The binder covered a broad, mostly helical surface of the ECF-type sigma factor sensor from Formosa, where exposed aliphatic and aromatic side chains lay among many lysines and arginines. The binder itself was a 64-residue minibinder with four helices. The structures and changes in binding described here all came from a model's predictions, and none was measured.

Target sequence: MKIRYIILLFTLFTVNIFAQTKDEKIETLKIAYITEKLNLSKTEAQNFWQIYNAFEEKNDAIRDEMRARRKNTDLEALSEAEAKKLLSDMLKSNDERHQLFNKYMADLKATLPAKKIIILKKTEEEFRRKIIEEYKKRHQNDKK

Starting binder sequence: MTEEEIFSAVANGDSGFSSEEIIDFVLDEIEKNPELLLYVVPDPSGDDDEDDELVEEAKELIES

At the outset, binder helix 1 lay against target Thr28, Leu29 and Trp49, and helices 2 and 3 covered target Phe127, Ile131 and Tyr135. An acidic loop and helix 4 faced target Arg63, Arg67, Arg97 and Arg128. Each variant was made from the baseline, meaning the best design up to that point.

The first variant combined isoleucine 6 to glutamine, aspartate 48 to tryptophan and leucine 54 to aspartate, and against the starting design it was computed to be negative for binding. Binder Ile6 had packed on target Thr28 and Leu29, whereas glutamine made no lasting contact. Trp48 exchanged a salt bridge with target Arg97 for packing on Ile62, Arg63, Met66 and Arg97, and Asp54 exchanged packing on target Arg128 for a salt bridge. The lost hydrophobic contact on helix 1 may have outweighed these gains, though the three effects could not be separated.

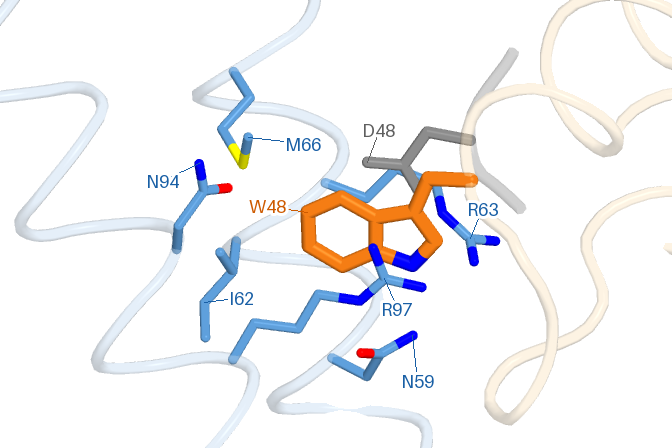
Aspartate 48 to tryptophan near target Ile62, Arg63, Met66 and Arg97, with the old side chain gray, the new one orange and target residues blue. Only one of the repeated predictions is pictured each time, with dashes for its possible hydrogen bonds; the text goes by what most predictions agree on, which may be fewer bonds.

With valine 41 to proline, the complex was predicted to be less stable. The valine had packed on target Ile132 and made a backbone hydrogen bond to Arg128. Proline lost both and lay against target Lys30 instead, which suggested that its rigid ring had shifted the end of binder helix 3.

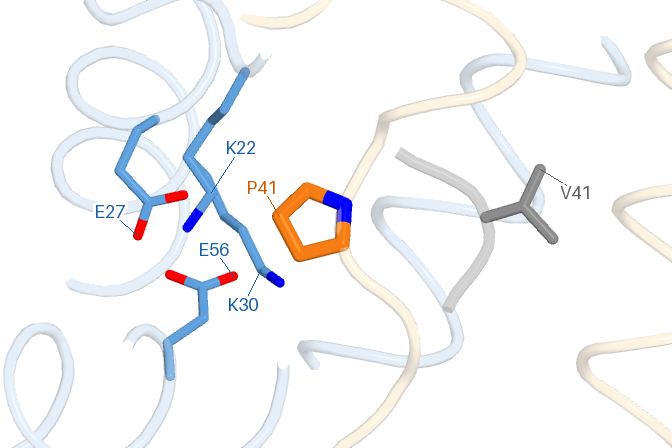
Valine 41 to proline, with the old binder laid onto the new pose, near target Lys22, Glu27, Lys30 and Glu56.

According to the model, isoleucine 22 to glycine, valine 40 to leucine and serine 45 to isoleucine together greatly diminished binding. Binder Ile22 had rested on target Leu29, Ala32 and Tyr33, and Val40 on target Phe127, Arg128 and Ile131, while Ser45 had only grazed the surface. The variant could not be placed reliably, so its contacts were unknown. Glycine removed a hydrophobic side chain and tends to destabilize helices, but crowding by either larger residue was also possible.

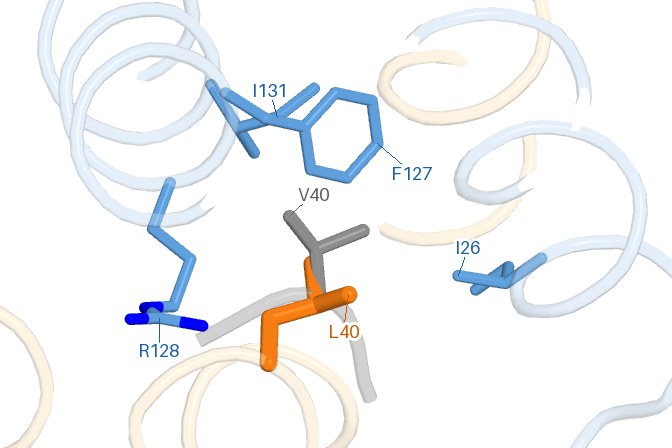
Valine 40 to leucine beside target Ile26, Phe127, Arg128 and Ile131.

Glutamate 3 to alanine rendered the binder more potent in the prediction, and this variant became the baseline. The glutamate had packed only on target Lys25, whereas alanine also reached Thr28 and Leu29. Binder Phe7 added target Ile31, Ala32 and Ala45 to its contact with Trp49, although Ile6 and Val10 gave up some packing. A small, helix-favoring residue probably let helix 1 settle differently and seat the phenylalanine more fully.

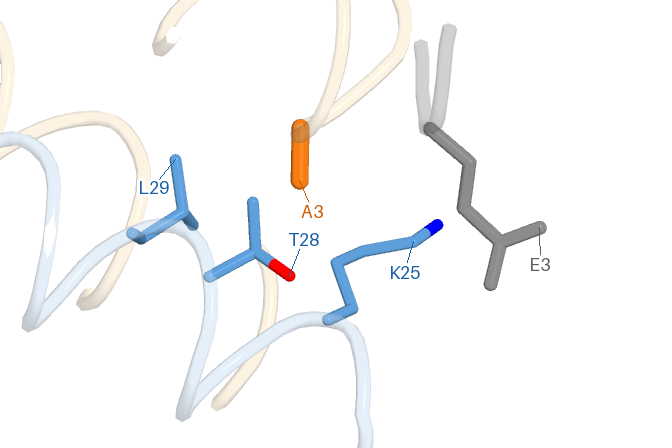
Glutamate 3 to alanine, with the old binder laid onto the new pose, beside target Lys25, Thr28 and Leu29.

Set against this baseline, phenylalanine 7 to tryptophan, valine 26 to tyrosine and tyrosine 39 to glycine were computed to be strongly negative for binding. Of the target residues under the phenylalanine, Trp7 kept only Trp49. Binder Tyr26 retained the valine's partners, target Leu29, Phe127 and Ile131, and added Ile26, while Gly39 lost the packing on target Lys22, Asp23 and Ile26. The larger rings may have fitted poorly, and the glycine may have loosened helix 3.

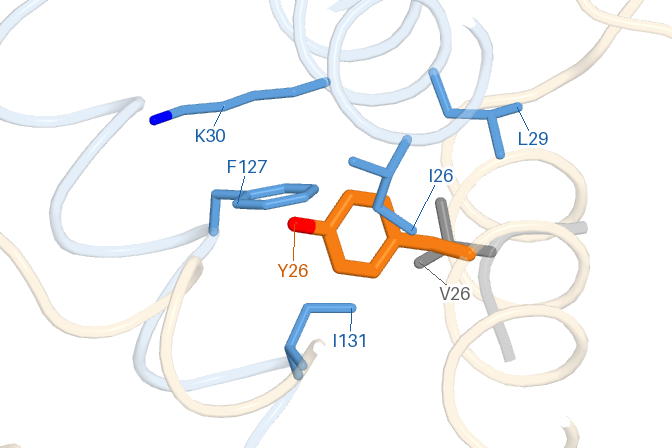
Valine 26 to tyrosine among target Ile26, Leu29, Lys30, Phe127 and Ile131.

When the binder acquired glutamate 4 to glutamine, serine 18 to alanine and leucine 27 to phenylalanine, the modelled complex was far less stable. Positions 4 and 18 only skimmed the target, before and after. Binder Phe27 touched the same target residues as the leucine, namely Ile131, Glu134, Tyr135 and Arg138. Nearby, binder Asp28 lost its salt bridge with Arg138, and Asp24 came close to the like charge of Glu134. The ring may have disturbed this charged edge, but the contacts hardly explained so large a loss.

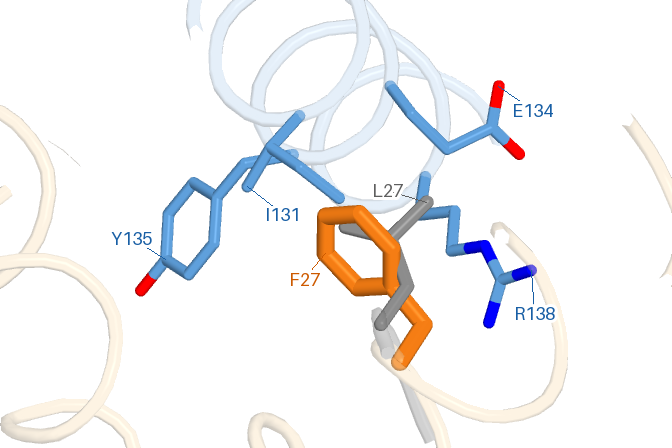
Leucine 27 to phenylalanine against target Ile131, Glu134, Tyr135 and Arg138.

From what the model said, glutamate 31 to threonine, valine 41 to glutamine and glutamate 50 to aspartate likely diminished binding. Binder Thr31 lost the hydrogen bond to target His139, and Asp50 the salt bridge with target Arg128, perhaps because both were too short. Gln41 made a hydrogen bond to target Arg63 in place of the valine's contacts with Arg128 and Ile132. Binder Asp48 and Asp51 also lost salt bridges, so the disturbance extended beyond the mutated sites.

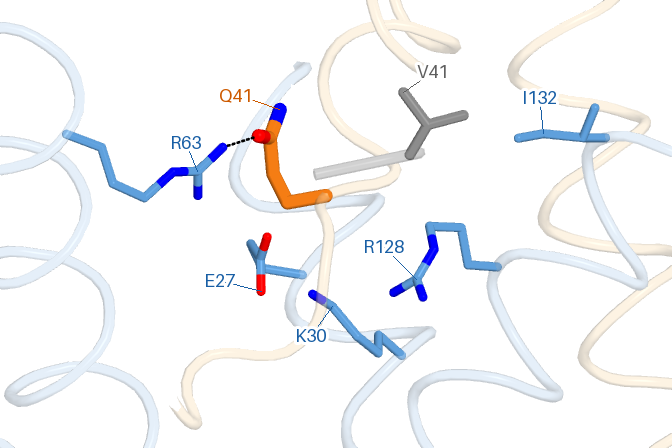
Valine 41 to glutamine, with target Glu27, Lys30, Arg63, Arg128 and Ile132.

Aspartate 47 to isoleucine left the binder less potent in the calculation. This loop aspartate had made no consistent contact, and isoleucine gained both packing and a backbone hydrogen bond with target Arg97. However, the neighboring binder Asp48 lost its salt bridges with target Arg63 and Arg97, and Pro44 came off target Phe55. The new contact seemed to have come at the price of a rearranged loop.

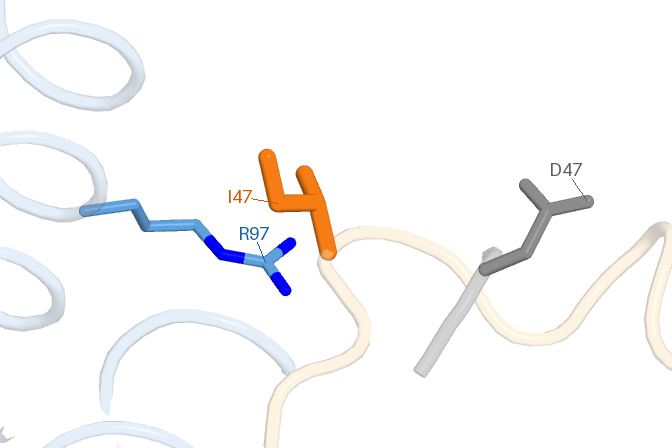
Aspartate 47 to isoleucine, with the old binder laid onto the new pose, beside target Arg97.

Alanine 3 to proline, phenylalanine 7 to alanine and leucine 27 to alanine came out negative for computed binding relative to the baseline. Binder Pro3 preserved the alanine's contacts, but Ala7 retained only target Trp49, and Ala27 only target Arg138, leaving Ile131, Glu134 and Tyr135. Binder Glu31 also lost its bond to target His139. The simplest reading was that two methyl groups could not cover the hydrophobic surface that the larger residues had buried.

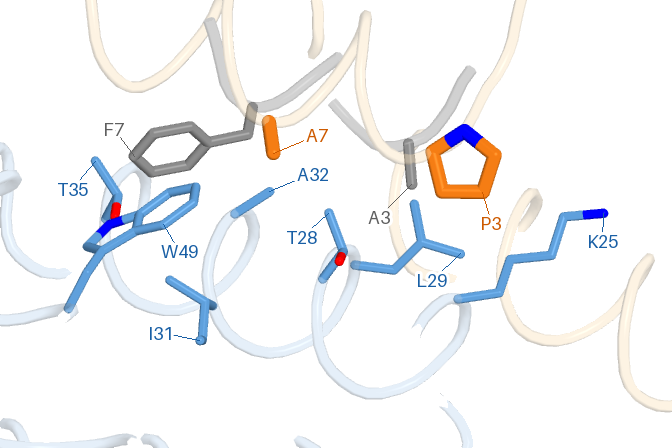
Phenylalanine 7 to alanine and alanine 3 to proline near target Lys25, Thr28, Leu29, Ile31, Ala32 and Trp49.

Given alanine 11 to tyrosine, leucine 38 to lysine and aspartate 52 to glutamate, the complex was expected to be much less stable. Binder Ala11 had only brushed the target, whereas tyrosine packed on Gln46 and Trp49, and contacts shifted along helix 1. Position 38 stayed clear of the target in both forms. Binder Glu52 lost the salt bridge with target Arg67 despite keeping its charge, and Val41 lost its backbone bond to target Arg128. Either the added bulk or the lost polar contacts could have been responsible.

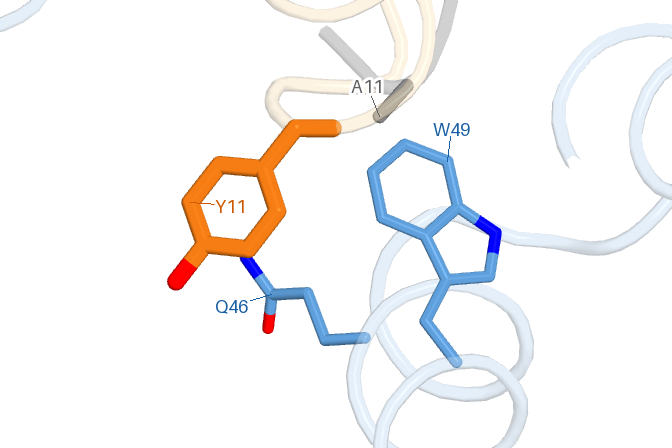
Alanine 11 to tyrosine, with the old binder laid onto the new pose, beside target Gln46 and Trp49.

By the model's account, leucine 54 to methionine likely had no effect on binding, and the leucine was kept. Both residues packed on target Arg128, whose long aliphatic stem could presumably accommodate either of these similarly sized nonpolar side chains.

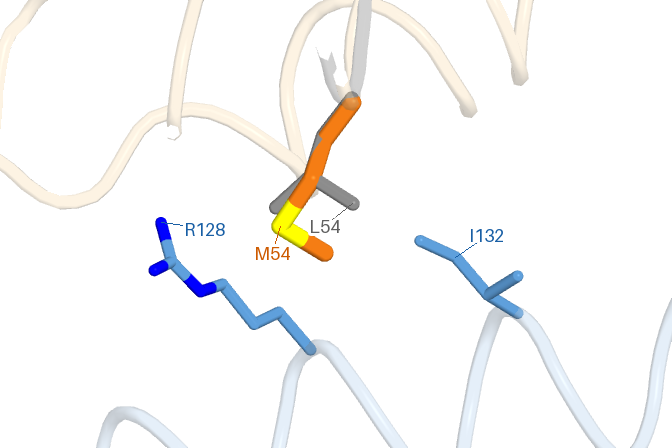
Leucine 54 to methionine beside target Arg128 and Ile132.

Isoleucine 23 to lysine, leucine 27 to phenylalanine and proline 44 to isoleucine made the binder far less potent in the prediction. Binder Ile23 had sat among target Tyr33, Phe127, Lys130 and Ile131, and Leu27 against target Ile131 and Tyr135. Pro44 had packed on target Phe55 and Glu56, with a backbone bond to Asn59. No trustworthy arrangement of the complex emerged. A positive charge in a hydrophobic site beside a lysine was a plausible cause, but Phe27 had appeared in another strongly disfavored variant, and losing the proline could have loosened the loop.

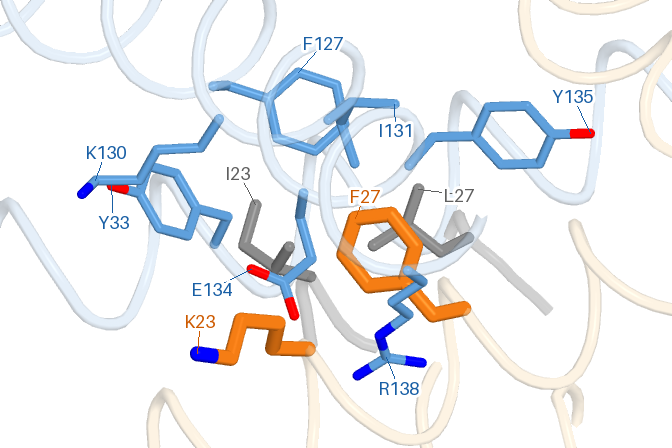
Leucine 27 to phenylalanine and isoleucine 23 to lysine near target Tyr33, Phe127, Lys130, Ile131, Tyr135 and Arg138.

Compared with the baseline, aspartate 24 to glutamine, valine 40 to alanine and leucine 54 to phenylalanine were computed to be positive for binding, and all three were carried forward. Binder Gln24 replaced a salt bridge to target Arg138 with hydrogen bonds to both Glu134 and Arg138, as suits a neutral amide beside opposite charges. Phe54 extended the packing from target Arg128 to Ile132. Ala40 largely withdrew from target Phe127, Arg128 and Ile131, and binder Val41 lost its backbone bond while Pro42 gained one to target Lys30. No single mutation could be given the credit.

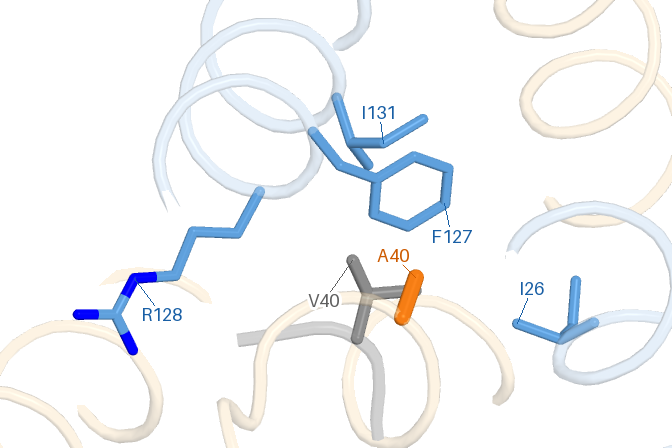
Valine 40 to alanine beside target Ile26, Phe127, Arg128 and Ile131.

With tyrosine 39 to glutamine, the predicted complex was about as stable as before, so the tyrosine stayed. Glutamine maintained the packing on target Asp23 and Ile26, reached Lys22 and hydrogen-bonded to the backbone of Asp23, while binder Pro42 lost its bond to target Lys30. An aromatic ring was apparently not required at this partly polar edge.

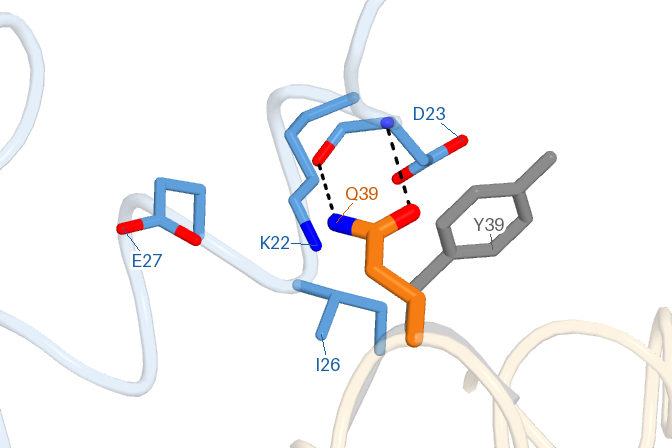
Tyrosine 39 to glutamine beside target Lys22, Asp23, Ile26 and Glu27.

The model indicated that glutamate 4 to aspartate likely left binding unchanged, and the mutation was not adopted. Both side chains carried the same charge and scarcely reached target Thr28, so shortening one altered little at the interface.

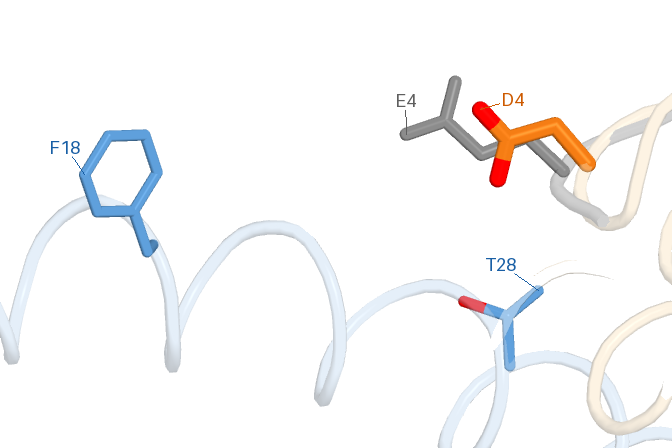
Glutamate 4 to aspartate near target Phe18 and Thr28.

Valine 41 to threonine lowered the binder's predicted potency. Threonine still packed on target Ile132, and binder Glu57 joined it there, so no lost contact explained the result. Because the two residues have almost the same shape, the likely cost was a hydroxyl group in a nonpolar setting. That also fitted the earlier variant carrying glutamine here.

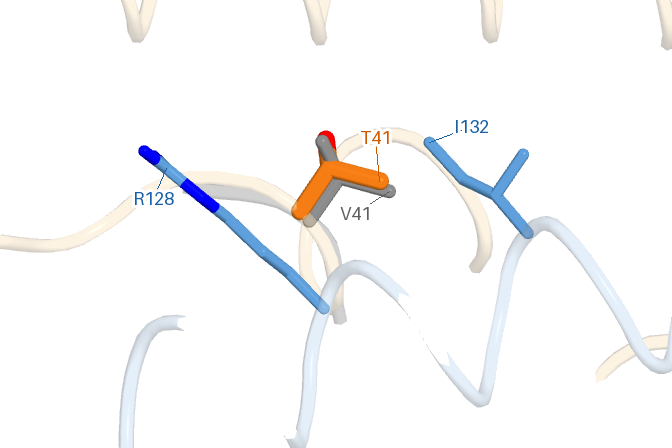
Valine 41 to threonine beside target Arg128 and Ile132.

Aspartate 51 to asparagine was computed to be positive for binding, and it entered the baseline. The aspartate had packed on target Arg63 and formed salt bridges with Arg63 and Arg128, whereas asparagine simply hydrogen-bonded to Arg128. Binder Val41 recovered its backbone bond to that arginine, and Glu20 gained a salt bridge with target Lys130, although Asp48 lost its bridge to target Arg63. Removing one charge from a crowded run of binder acids may have eased their mutual repulsion.

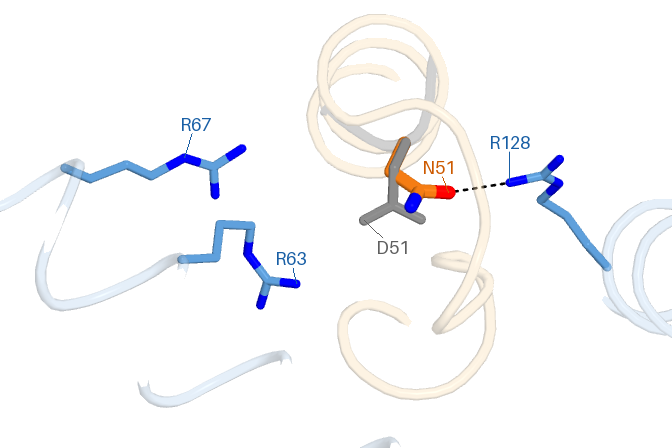
Aspartate 51 to asparagine among target Arg63, Arg67 and Arg128.

That variant was the best design of the run. It had a confidently modelled interface and far better predicted binding than the start, and it carried glutamate 3 to alanine, aspartate 24 to glutamine, valine 40 to alanine, aspartate 51 to asparagine and leucine 54 to phenylalanine.

Final binder sequence: MTAEEIFSAVANGDSGFSSEEIIQFVLDEIEKNPELLLYAVPDPSGDDDENDEFVEEAKELIES

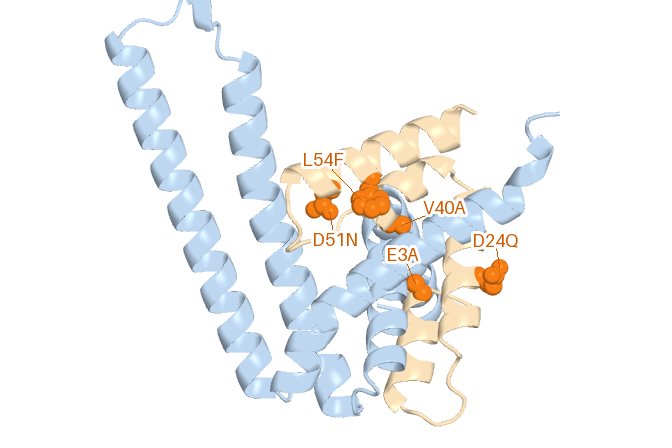
The whole final complex, with the target pale blue, the binder pale orange and the side chains that differ from the start as orange spheres.

Overall, the predictions favored a closely fitted hydrophobic core. On binder helix 1, this meant a small residue at position 3, with Ile6 on target Leu29 and Phe7 reaching Ile31, Ala32, Ala45 and Trp49. On helix 2, aliphatic Ile22, Ile23, Val26 and Leu27 covered target Leu29, Tyr33, Phe127, Ile131 and Tyr135, although these positions were only tested in combinations. Target Ile132 was best served by valine at binder position 41, with phenylalanine at 54 alongside it in the best design.

Around that core, the predictions favored binder acids at 28, 48, 50 and 52, facing target Arg138, Arg97, Arg128 and Arg67 respectively, but a neutral amide at 51 and, less certainly, at 24. Binder positions 4 and 39 tolerated the polar replacements tried there alone. The mutations to avoid were proline or polar residues at 41 and isoleucine at 47. Variants that put glycine into a helix, enlarged or truncated residues 7 and 27, or placed a charge at 23 were also disfavored, though each of those changes was made alongside others.